The binder covers a surface of ribosome-binding factor A where beta strands meet neighbouring loops and helices, mixing exposed hydrophobic side chains with small hydroxyl groups and some charged residues. The binder is a nanobody, numbered sequentially along its chain rather than by an antibody scheme.

Target sequence: MSELRAVRISDILRKKIFEIFTRYLRDDMGFTTITEIKLTPDMRCATVFYSVLGTEEDKKKTSKVLYEARPFINSQIGRTLHIKFPPVVRFEYDDTPERATKVLELLNQIEEEKLEHTPELPEEPRRNKKRSKKSKK

Starting nanobody: EVQLVESGGGLVQPGGSLTLSCAASGSIFSLLPLAWYRQAPGKKRELVAGIYADGSIKYMDSVKGRFTISRDNAKNSVYLQMNSLRAEDTAVYYCAALLIRGGTPYHYWGQGTLVTVSS

Computed backbone of the complex, before any changes:
């Protein structure tokens, strides 16, 4: 039962926070999307994970705007969720895929360098990321 | 995977119009957040316009009223109609998409198409 309530609250939060992004904060932020919302079991705190499409400067700008807008965002949430203790919202950047991708790319580079340094003969170096994933047989 | 290919760039006079297209591969195109970015020489890449997954639209202030973003789900394409072009709109324009798969966000970028606004 509490899992269903948490899902319903998360869905409402996602929609409302996205509305706030597009209506009230749009020109002050990068192009931002919510990736996940995690509620504490008592539903008093909600962590909103987000991603920003663009540059590092867009990411920093967005982080600052979200930090400064937290009191406004939490006020809007309280008006939308007519419950006794609406969750307090905080934001975390979702950098999981960027870290995971970079690690995999570094590992692949190391593997390719080992192959080129073995006695086997000069293999074509890894040079084209778009089509290179299956360029070997 | 999602691949993005931009087209429609070129040389145009100030006050002119140009339509950029971005063709996307993948059956999930209609639900992707999509955006146009641009980068002028020596400048940082900046958001021009975007369409969120729910269909809401964002424009940067300097292009509001001049540029229109739209998409055609049947053709897996997004468009940027650029009117009343100015020299400061000169840039490489990039199409970008955000895919959330298994709760993880992935960012995709096209190769870019050059727009030059000059007399």
């Amino acid at each position: 039962m509490s899992e269903l309530r948490a899902v319903r609250i998360s869905d409402i939060l996602r929609k409302k926070i996205f509305e706030i992004f597009t209506r009230y904060l749009r020109d002050d932020m990068g192009f931002t999307t919510i990736t996940e919302i995690k509620l504490t079991p008592d539903m008093r705190c909600a962590t909103v994970f987000y991603s920003v499409l663009g540059t590092e400067e867009d990411k920093k700008k967005t982080s600052k705007v979200l930090y400064e807008a937290r009191p406004f965002i939490n006020s809007q949430i309280g008006r939308t969720l007519h419950i006794k203790f609406p969750p307090v919202v905080r934001f975390e950047y979702d950098d999981t895929p960027e870290r995971a991708t970079k690690v995999l790319e570094l590992l692949n580079q190391i593997e390719e360098e080992k192959l080129e340094h073995t006695p086997e003969l000069p293999e074509e170096p890894r040079r084209n990321k778009k089509r290179s994933k299956k360029s070997k047989k | 995977e999602v691949q993005l290919v931009e087209s429609g760039g070129g040389l145009v006079q100030p006050g002119g119009s140009l339509t950029l297209s971005c063709a996307a591969s993948g059956s999930i195109f209609s639900l992707l957040p999509l955006a146009w970015y641009r980068q002028a020489p020596g400048k940082k890449r900046e958001l021009v316009a975007g369409i969120y997954a729910d269909g809401s639209i964002k424009y940067m202030d300097s292009v509001k009223g001049r540029f229109t973003i739209s998409r055609d789900n049947a053709k897996n394409s997004v468009y940027l109609q650029m009117n009343s072009l100015r020299a400061e709109d000169t840039a490489v324009y990039y199409c970008a998409a955000l895919l959330i798969r298994g709760g993880t966000p992935y960012h995709y970028w096209g190769q870019g198409t050059l727009v030059t606004v000059s007399s």

Every structure and change in binding described here is computed, not measured. Each candidate is compared with the parent sequence, the best design up to that point, and mutations carry forward only where stated.

The likely effect of D54Y+H107P is weaker binding. In the parent sequence, CDR2 Asp54 rests against target Phe18, while CDR3 His107 hydrogen-bonds to target Ser51 and touches Leu53. Proline cannot supply that hydrogen bond, but the candidate has no reliably modelled complex, and either mutation could be responsible.

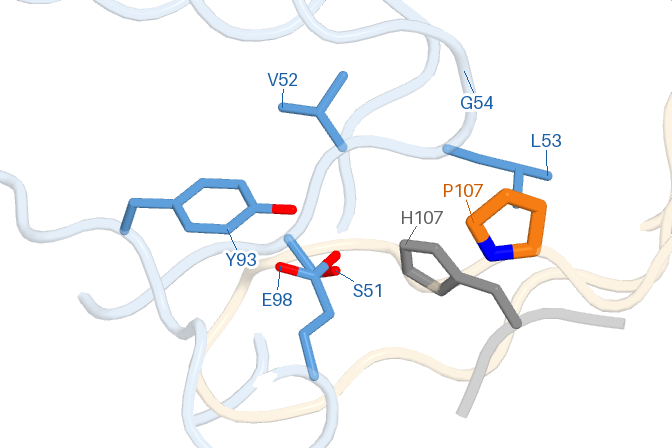
H107P overlaid on the parent pose, with the old side chain gray, the new one orange, and target residues including Ser51 and Leu53 blue. Here and below, any dashes link polar atoms that lie close in one sampled model; only those that persist from model to model count as bonds in the text.

Predicted affinity decreases following Y52E. The CDR2 tyrosine lies against target Phe18, Thr22 and Phe31, and without it the binder has no dependable placement. Glutamate removes the ring and brings a charge to a largely nonpolar patch, which probably explains the loss.

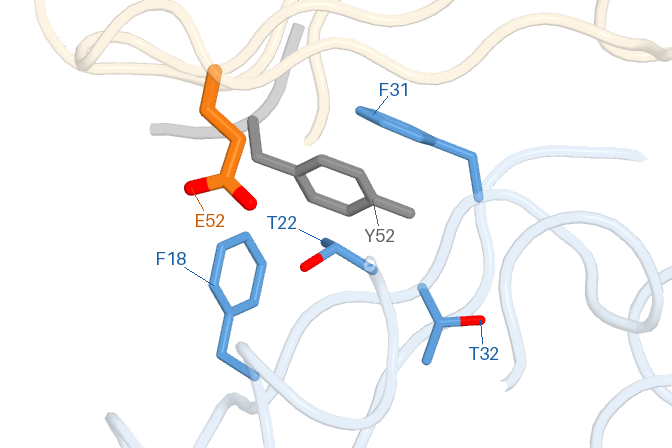
Y52E on the parent pose, beside target Phe18, Thr22 and Phe31.

I100Q is predicted to make the binder more potent at binding the target. CDR3 Ile100 leans on target Thr35, whereas glutamine finds no lasting partner. Nearby, binder Pro105 trades target Ser51 for Thr96, and binder Tyr106 and His107 gain target Ala100 and Pro97, respectively. The benefit may come from this resettling of the loop. I100Q joins the parent sequence.

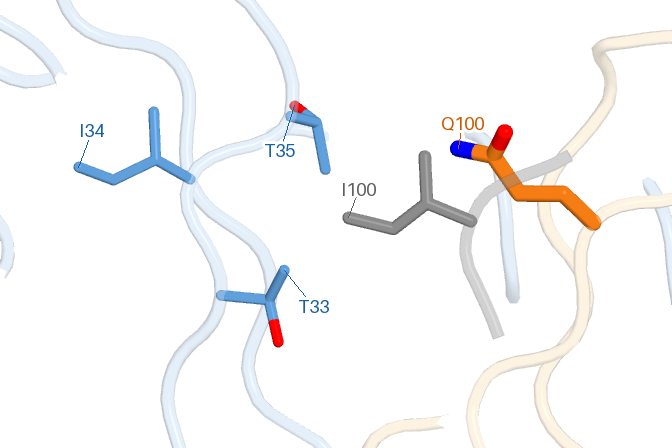
I100Q beside target Thr33, Ile34 and Thr35.

The expected effect of I57Q+Y106D is much weaker binding, with no trustworthy pose. CDR2 Ile57 hydrogen-bonds to target Arg26 through its backbone, which glutamine could also do. CDR3 Tyr106 covers target Ala100, Thr101 and Leu104, a surface that seems ill suited to a short, charged aspartate, though the two effects are not separated.

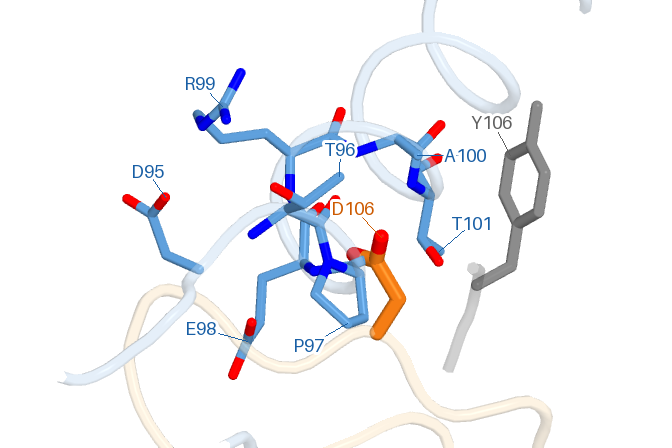
Y106D on the parent pose, near target Pro97, Ala100 and Thr101.

Computed affinity is roughly maintained following I51M. Both side chains at this CDR2 position only graze target Phe31, so one hydrophobic residue apparently substitutes for the other. Framework Lys44 stops packing against target Glu57, and the mutation is not kept.

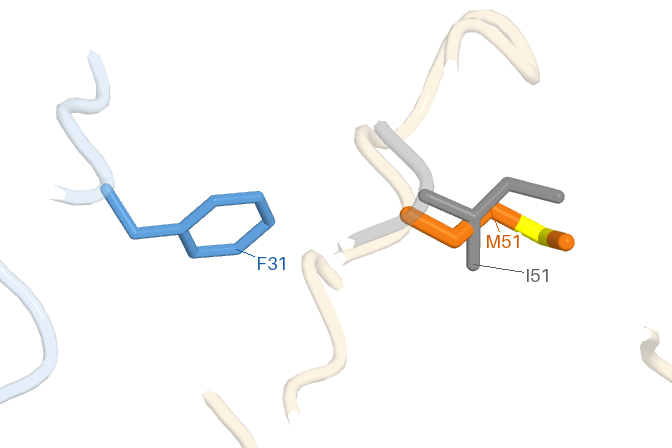
I51M beside target Phe31.

K58F is predicted to leave the binder far less potent. CDR2 Lys58 hydrogen-bonds to the backbone of target Arg26 and Met29 and lies along Arg26. Phenylalanine has nothing to donate to backbone carbonyls, and the binder's position becomes uncertain, suggesting that lysine anchors it to this loop.

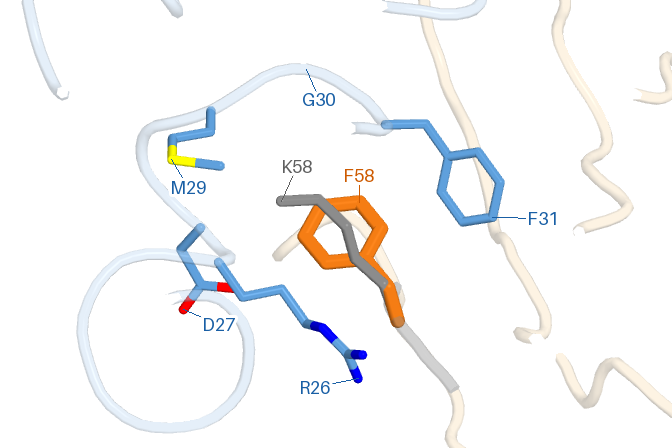
K58F on the parent pose, near target Arg26, Met29 and Gly30.

The modelled effect of T104A is weaker binding. CDR3 Thr104 only brushes target Thr96 and Ala100, yet the alanine candidate cannot be placed reliably. These light contacts do not explain the result.

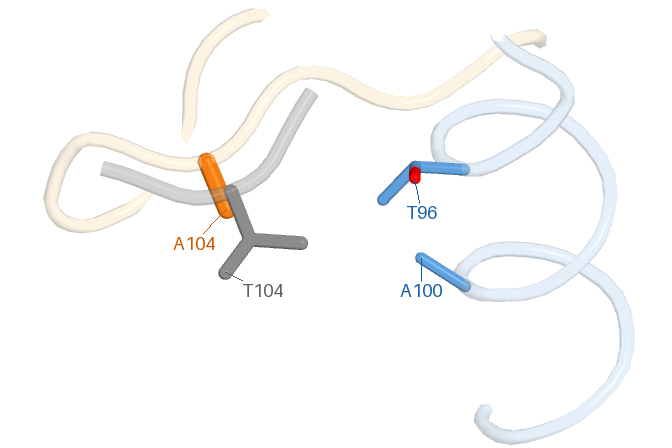
T104A beside target Thr96 and Ala100.

Predicted affinity increases greatly following L34F+L98E. CDR3 Leu98 simply rests on target Thr33, whereas glutamate hydrogen-bonds to both Thr33 and Ser51, plausibly a better match for these strand hydroxyls. CDR1 position 34 stays marginal, its light touch moving from target Phe31 to Leu53.

The pose also shifts. Binder Pro33 reaches target Leu53, binder Tyr37 moves its packing from target Leu53 to Thr55, and binder Asp54 forms a salt bridge with target Arg26 as binder Lys44 loses its own with target Glu57. Neither mutation can be credited alone, and both are carried forward.

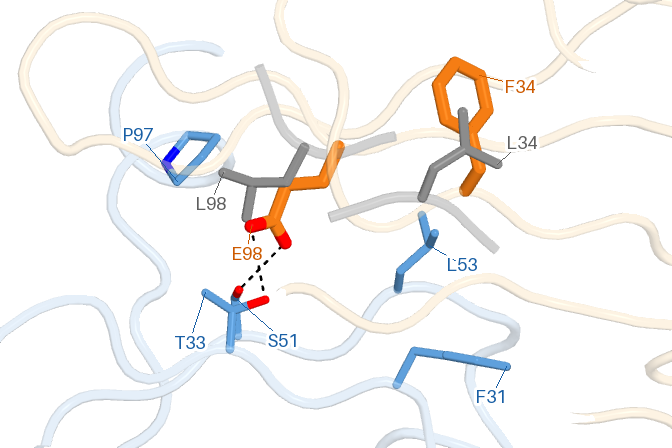
L34F+L98E among target Phe31, Thr33, Ser51 and Leu53.

A35Y+Y52F is expected to render the binder far less potent, and no clear binding mode emerges. CDR1 Ala35 sits just within reach of target Phe31 and Leu53, where tyrosine may not fit. CDR2 Tyr52, now against target Arg26 and Phe31, keeps its ring but loses its hydroxyl, which could also matter.

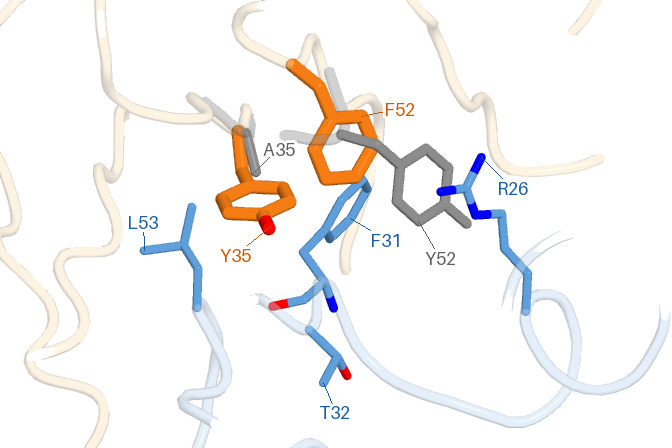
A35Y+Y52F on the parent pose, near target Arg26, Phe31 and Leu53.

The predicted effect of G103A+Y106L is much weaker binding, without a dependable pose. In CDR3, Gly103 skims target Thr35 and Asp94, and Tyr106 lies on target Pro97. Alanine may restrict the loop's shape, while leucine gives up an aromatic face of the kind that often pairs well with proline.

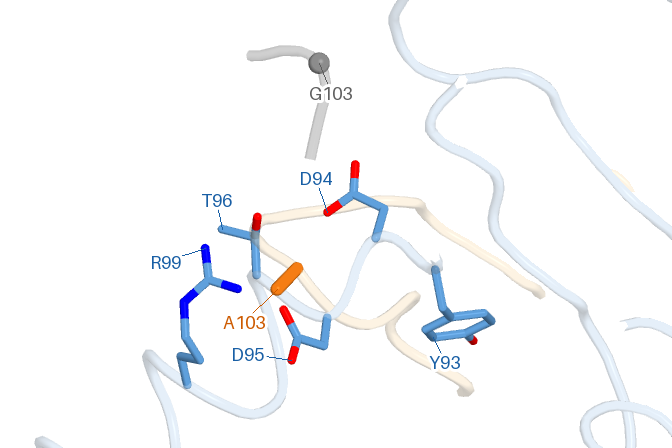
G103A on the parent pose, near target Asp94, Asp95 and Thr96.

Computed affinity falls sharply following P33D+T104V, and the complex is poorly defined. CDR1 Pro33 nestles against target Phe31 and Leu53, where burying a carboxylate is probably costly. CDR3 Thr104 meets target Thr96 and Pro97, and valine preserves its branched shape but not its hydroxyl.

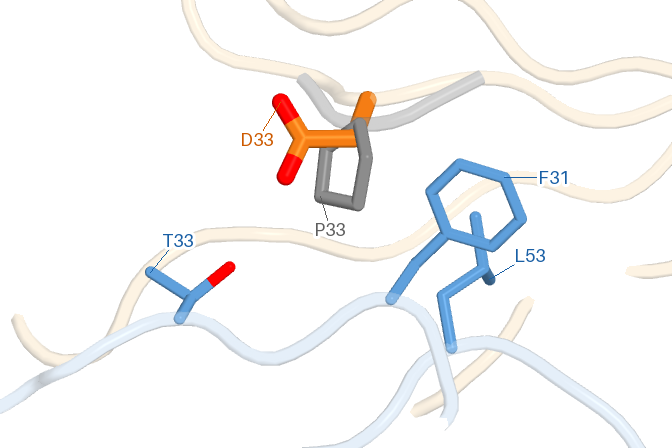
P33D on the parent pose, beside target Phe31, Thr33 and Leu53.

P33N+T104V is predicted to make the binder far less potent, again with no reliable placement. Asparagine is neutral, so charge beside target Phe31 and Leu53 cannot explain both losses. Replacing proline with a polar residue could, as could the shared valine facing target Thr96 and Pro97.

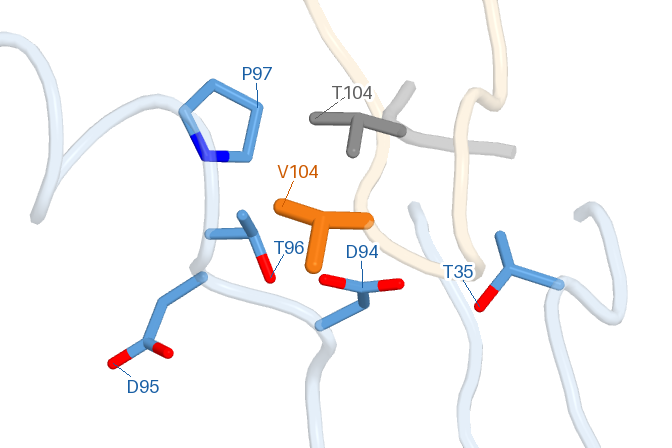
T104V on the parent pose, near target Asp94, Thr96 and Pro97.

The expected effect of A97V+P105E is much weaker binding, with the pose unresolved. In CDR3, Ala97 hardly reaches target Leu53, but Pro105 fits among target Thr35, Ser51, Asp94 and Pro97. Glutamate there may loosen the loop and repel Asp94, although valine's added bulk could contribute.

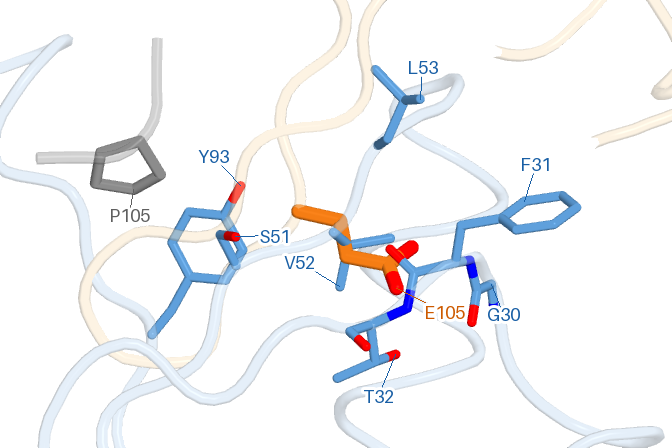
P105E on the parent pose, with target Phe31, Ser51, Leu53 and Tyr93.

Modelled affinity decreases following I28T+P33S. In CDR1, position 28 has no persistent target contact either way, while Ser33 keeps target Phe31 but loses Leu53. Binder Tyr52 and Asp54 let go of target Arg26, and binder Tyr37 and Lys44 return to target Leu53 and Glu57, respectively. Losing proline's nonpolar ring is a plausible cause, though it is not tested alone.

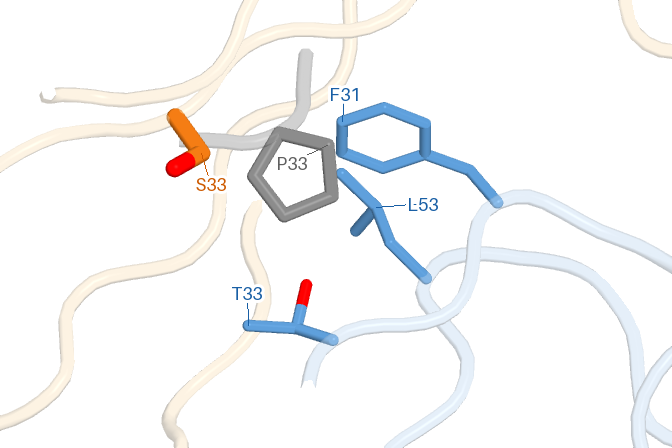
P33S beside target Phe31, Thr33 and Leu53.

P33N+L99I is expected to leave the binder far less potent, and it yields no convincing complex. CDR3 Leu99 has no stable target partner, whereas binder Pro33 touches target Phe31 and Leu53. Every candidate replacing this proline fares worse, which points to its importance, though each carries a second mutation.

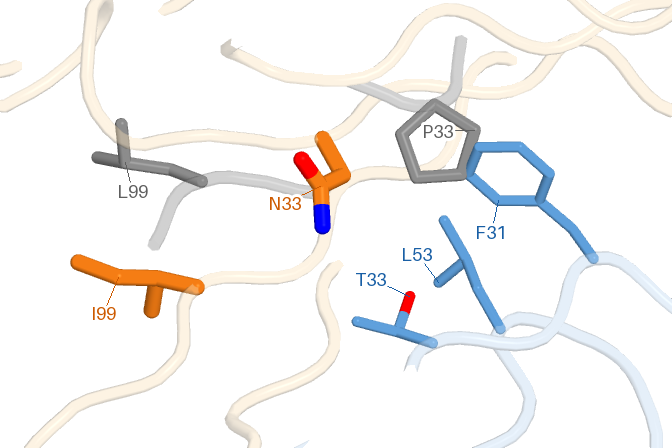
P33N+L99I with target Phe31, Thr33 and Leu53.

The computed effect of F34W+S56R is much weaker binding, with no settled pose. CDR2 Ser56 hydrogen-bonds to target Arg26, so arginine would bring like charges together. CDR1 Phe34 only grazes target Leu53, and tryptophan might instead crowd the nanobody's own interior.

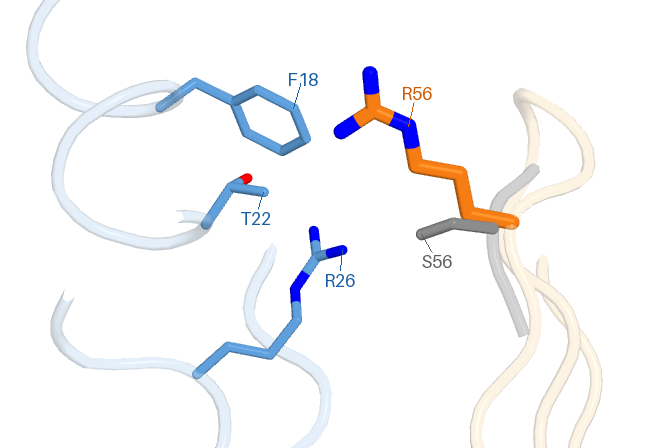
S56R on the parent pose, near target Phe18, Thr22 and Arg26.

Predicted affinity drops steeply following I51V+A96F, and the placement is unreliable. CDR2 Ile51 scarcely meets target Phe31 and tolerates methionine in an earlier candidate. CDR3 Ala96 sits directly against target Leu53, so crowding by phenylalanine is the likelier, though unproven, explanation.

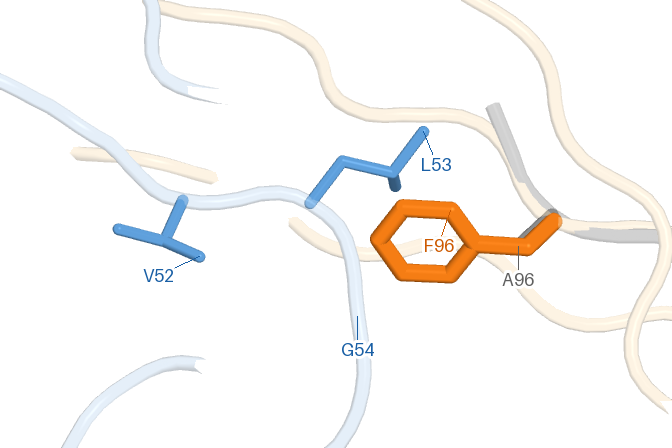
A96F on the parent pose, beside target Val52, Leu53 and Gly54.

S56T+T104A is predicted to render the binder more potent. CDR2 position 56 exchanges its hydrogen bond to target Arg26 for packing against Phe18 and Thr22, which may suit threonine's extra methyl group. CDR3 Ala104 retains target Thr96 and Pro97. Binder Pro33 moves from target Leu53 to Thr33, binder Tyr37 returns to target Leu53, and binder Lys44 regains its salt bridge with target Glu57. Since T104A alone is unfavorable in an earlier parent sequence, either S56T outweighs it or its effect depends on the background. Both mutations are kept.

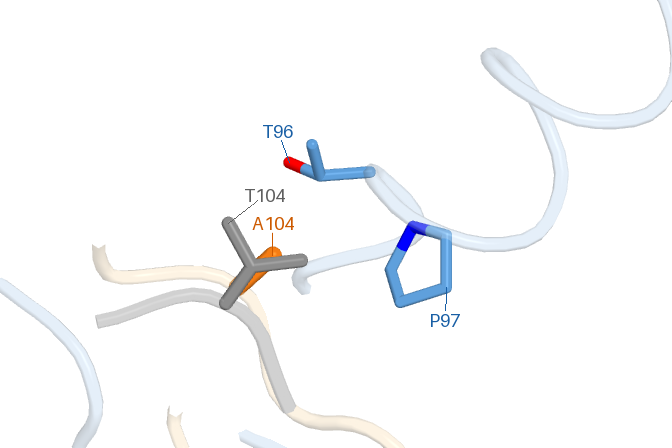
T104A beside target Thr96 and Pro97.

The best design overall carries L34F+S56T+L98E+I100Q+T104A. It is predicted to bind far better than the starting nanobody, with a confidently modelled interface.

Final sequence: EVQLVESGGGLVQPGGSLTLSCAASGSIFSLLPFAWYRQAPGKKRELVAGIYADGTIKYMDSVKGRFTISRDNAKNSVYLQMNSLRAEDTAVYYCAAELQRGGAPYHYWGQGTLVTVSS

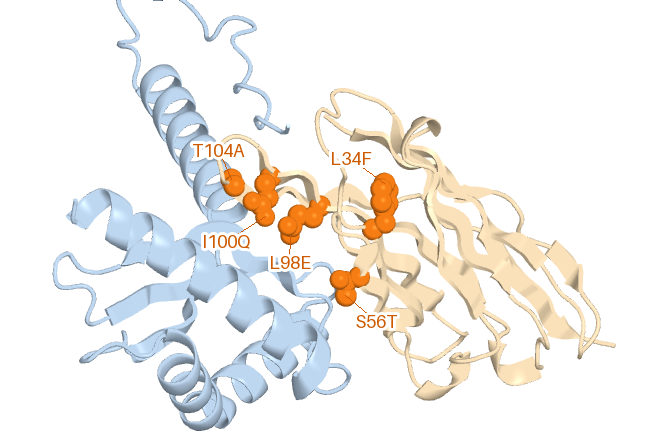
The whole final complex, with the target pale blue, the binder pale orange and the side chains that differ from the start as orange spheres.

The predictions favor a binder that covers target Phe31 and Leu53 with compact nonpolar residues at Pro33, Ala35 and Ala96, flanked by framework Tyr37 and Leu47. Target Phe18 and Thr22 suit the binder's aromatic Tyr52 and small Thr56. Around target Pro97, the preferred CDR3 offers alanine, proline and tyrosine at positions 104 to 106.

Polar side chains are favored where they have specific partners: binder Lys58 donates hydrogen bonds to the backbone of target Arg26, Met29 and Gly30, binder Glu98 pairs with target Thr33 and Ser51, and binder His107 also engages that serine. At binder position 100, glutamine is preferred to isoleucine.

The clearest things to avoid in the binder are glutamate at 52 and phenylalanine at 58. With less certainty, because the mutations come in pairs, the predictions also disfavor replacing Pro33, Pro105, Tyr106 or His107, adding bulk at 35 or 96, and placing a positive charge at 56 beside target Arg26.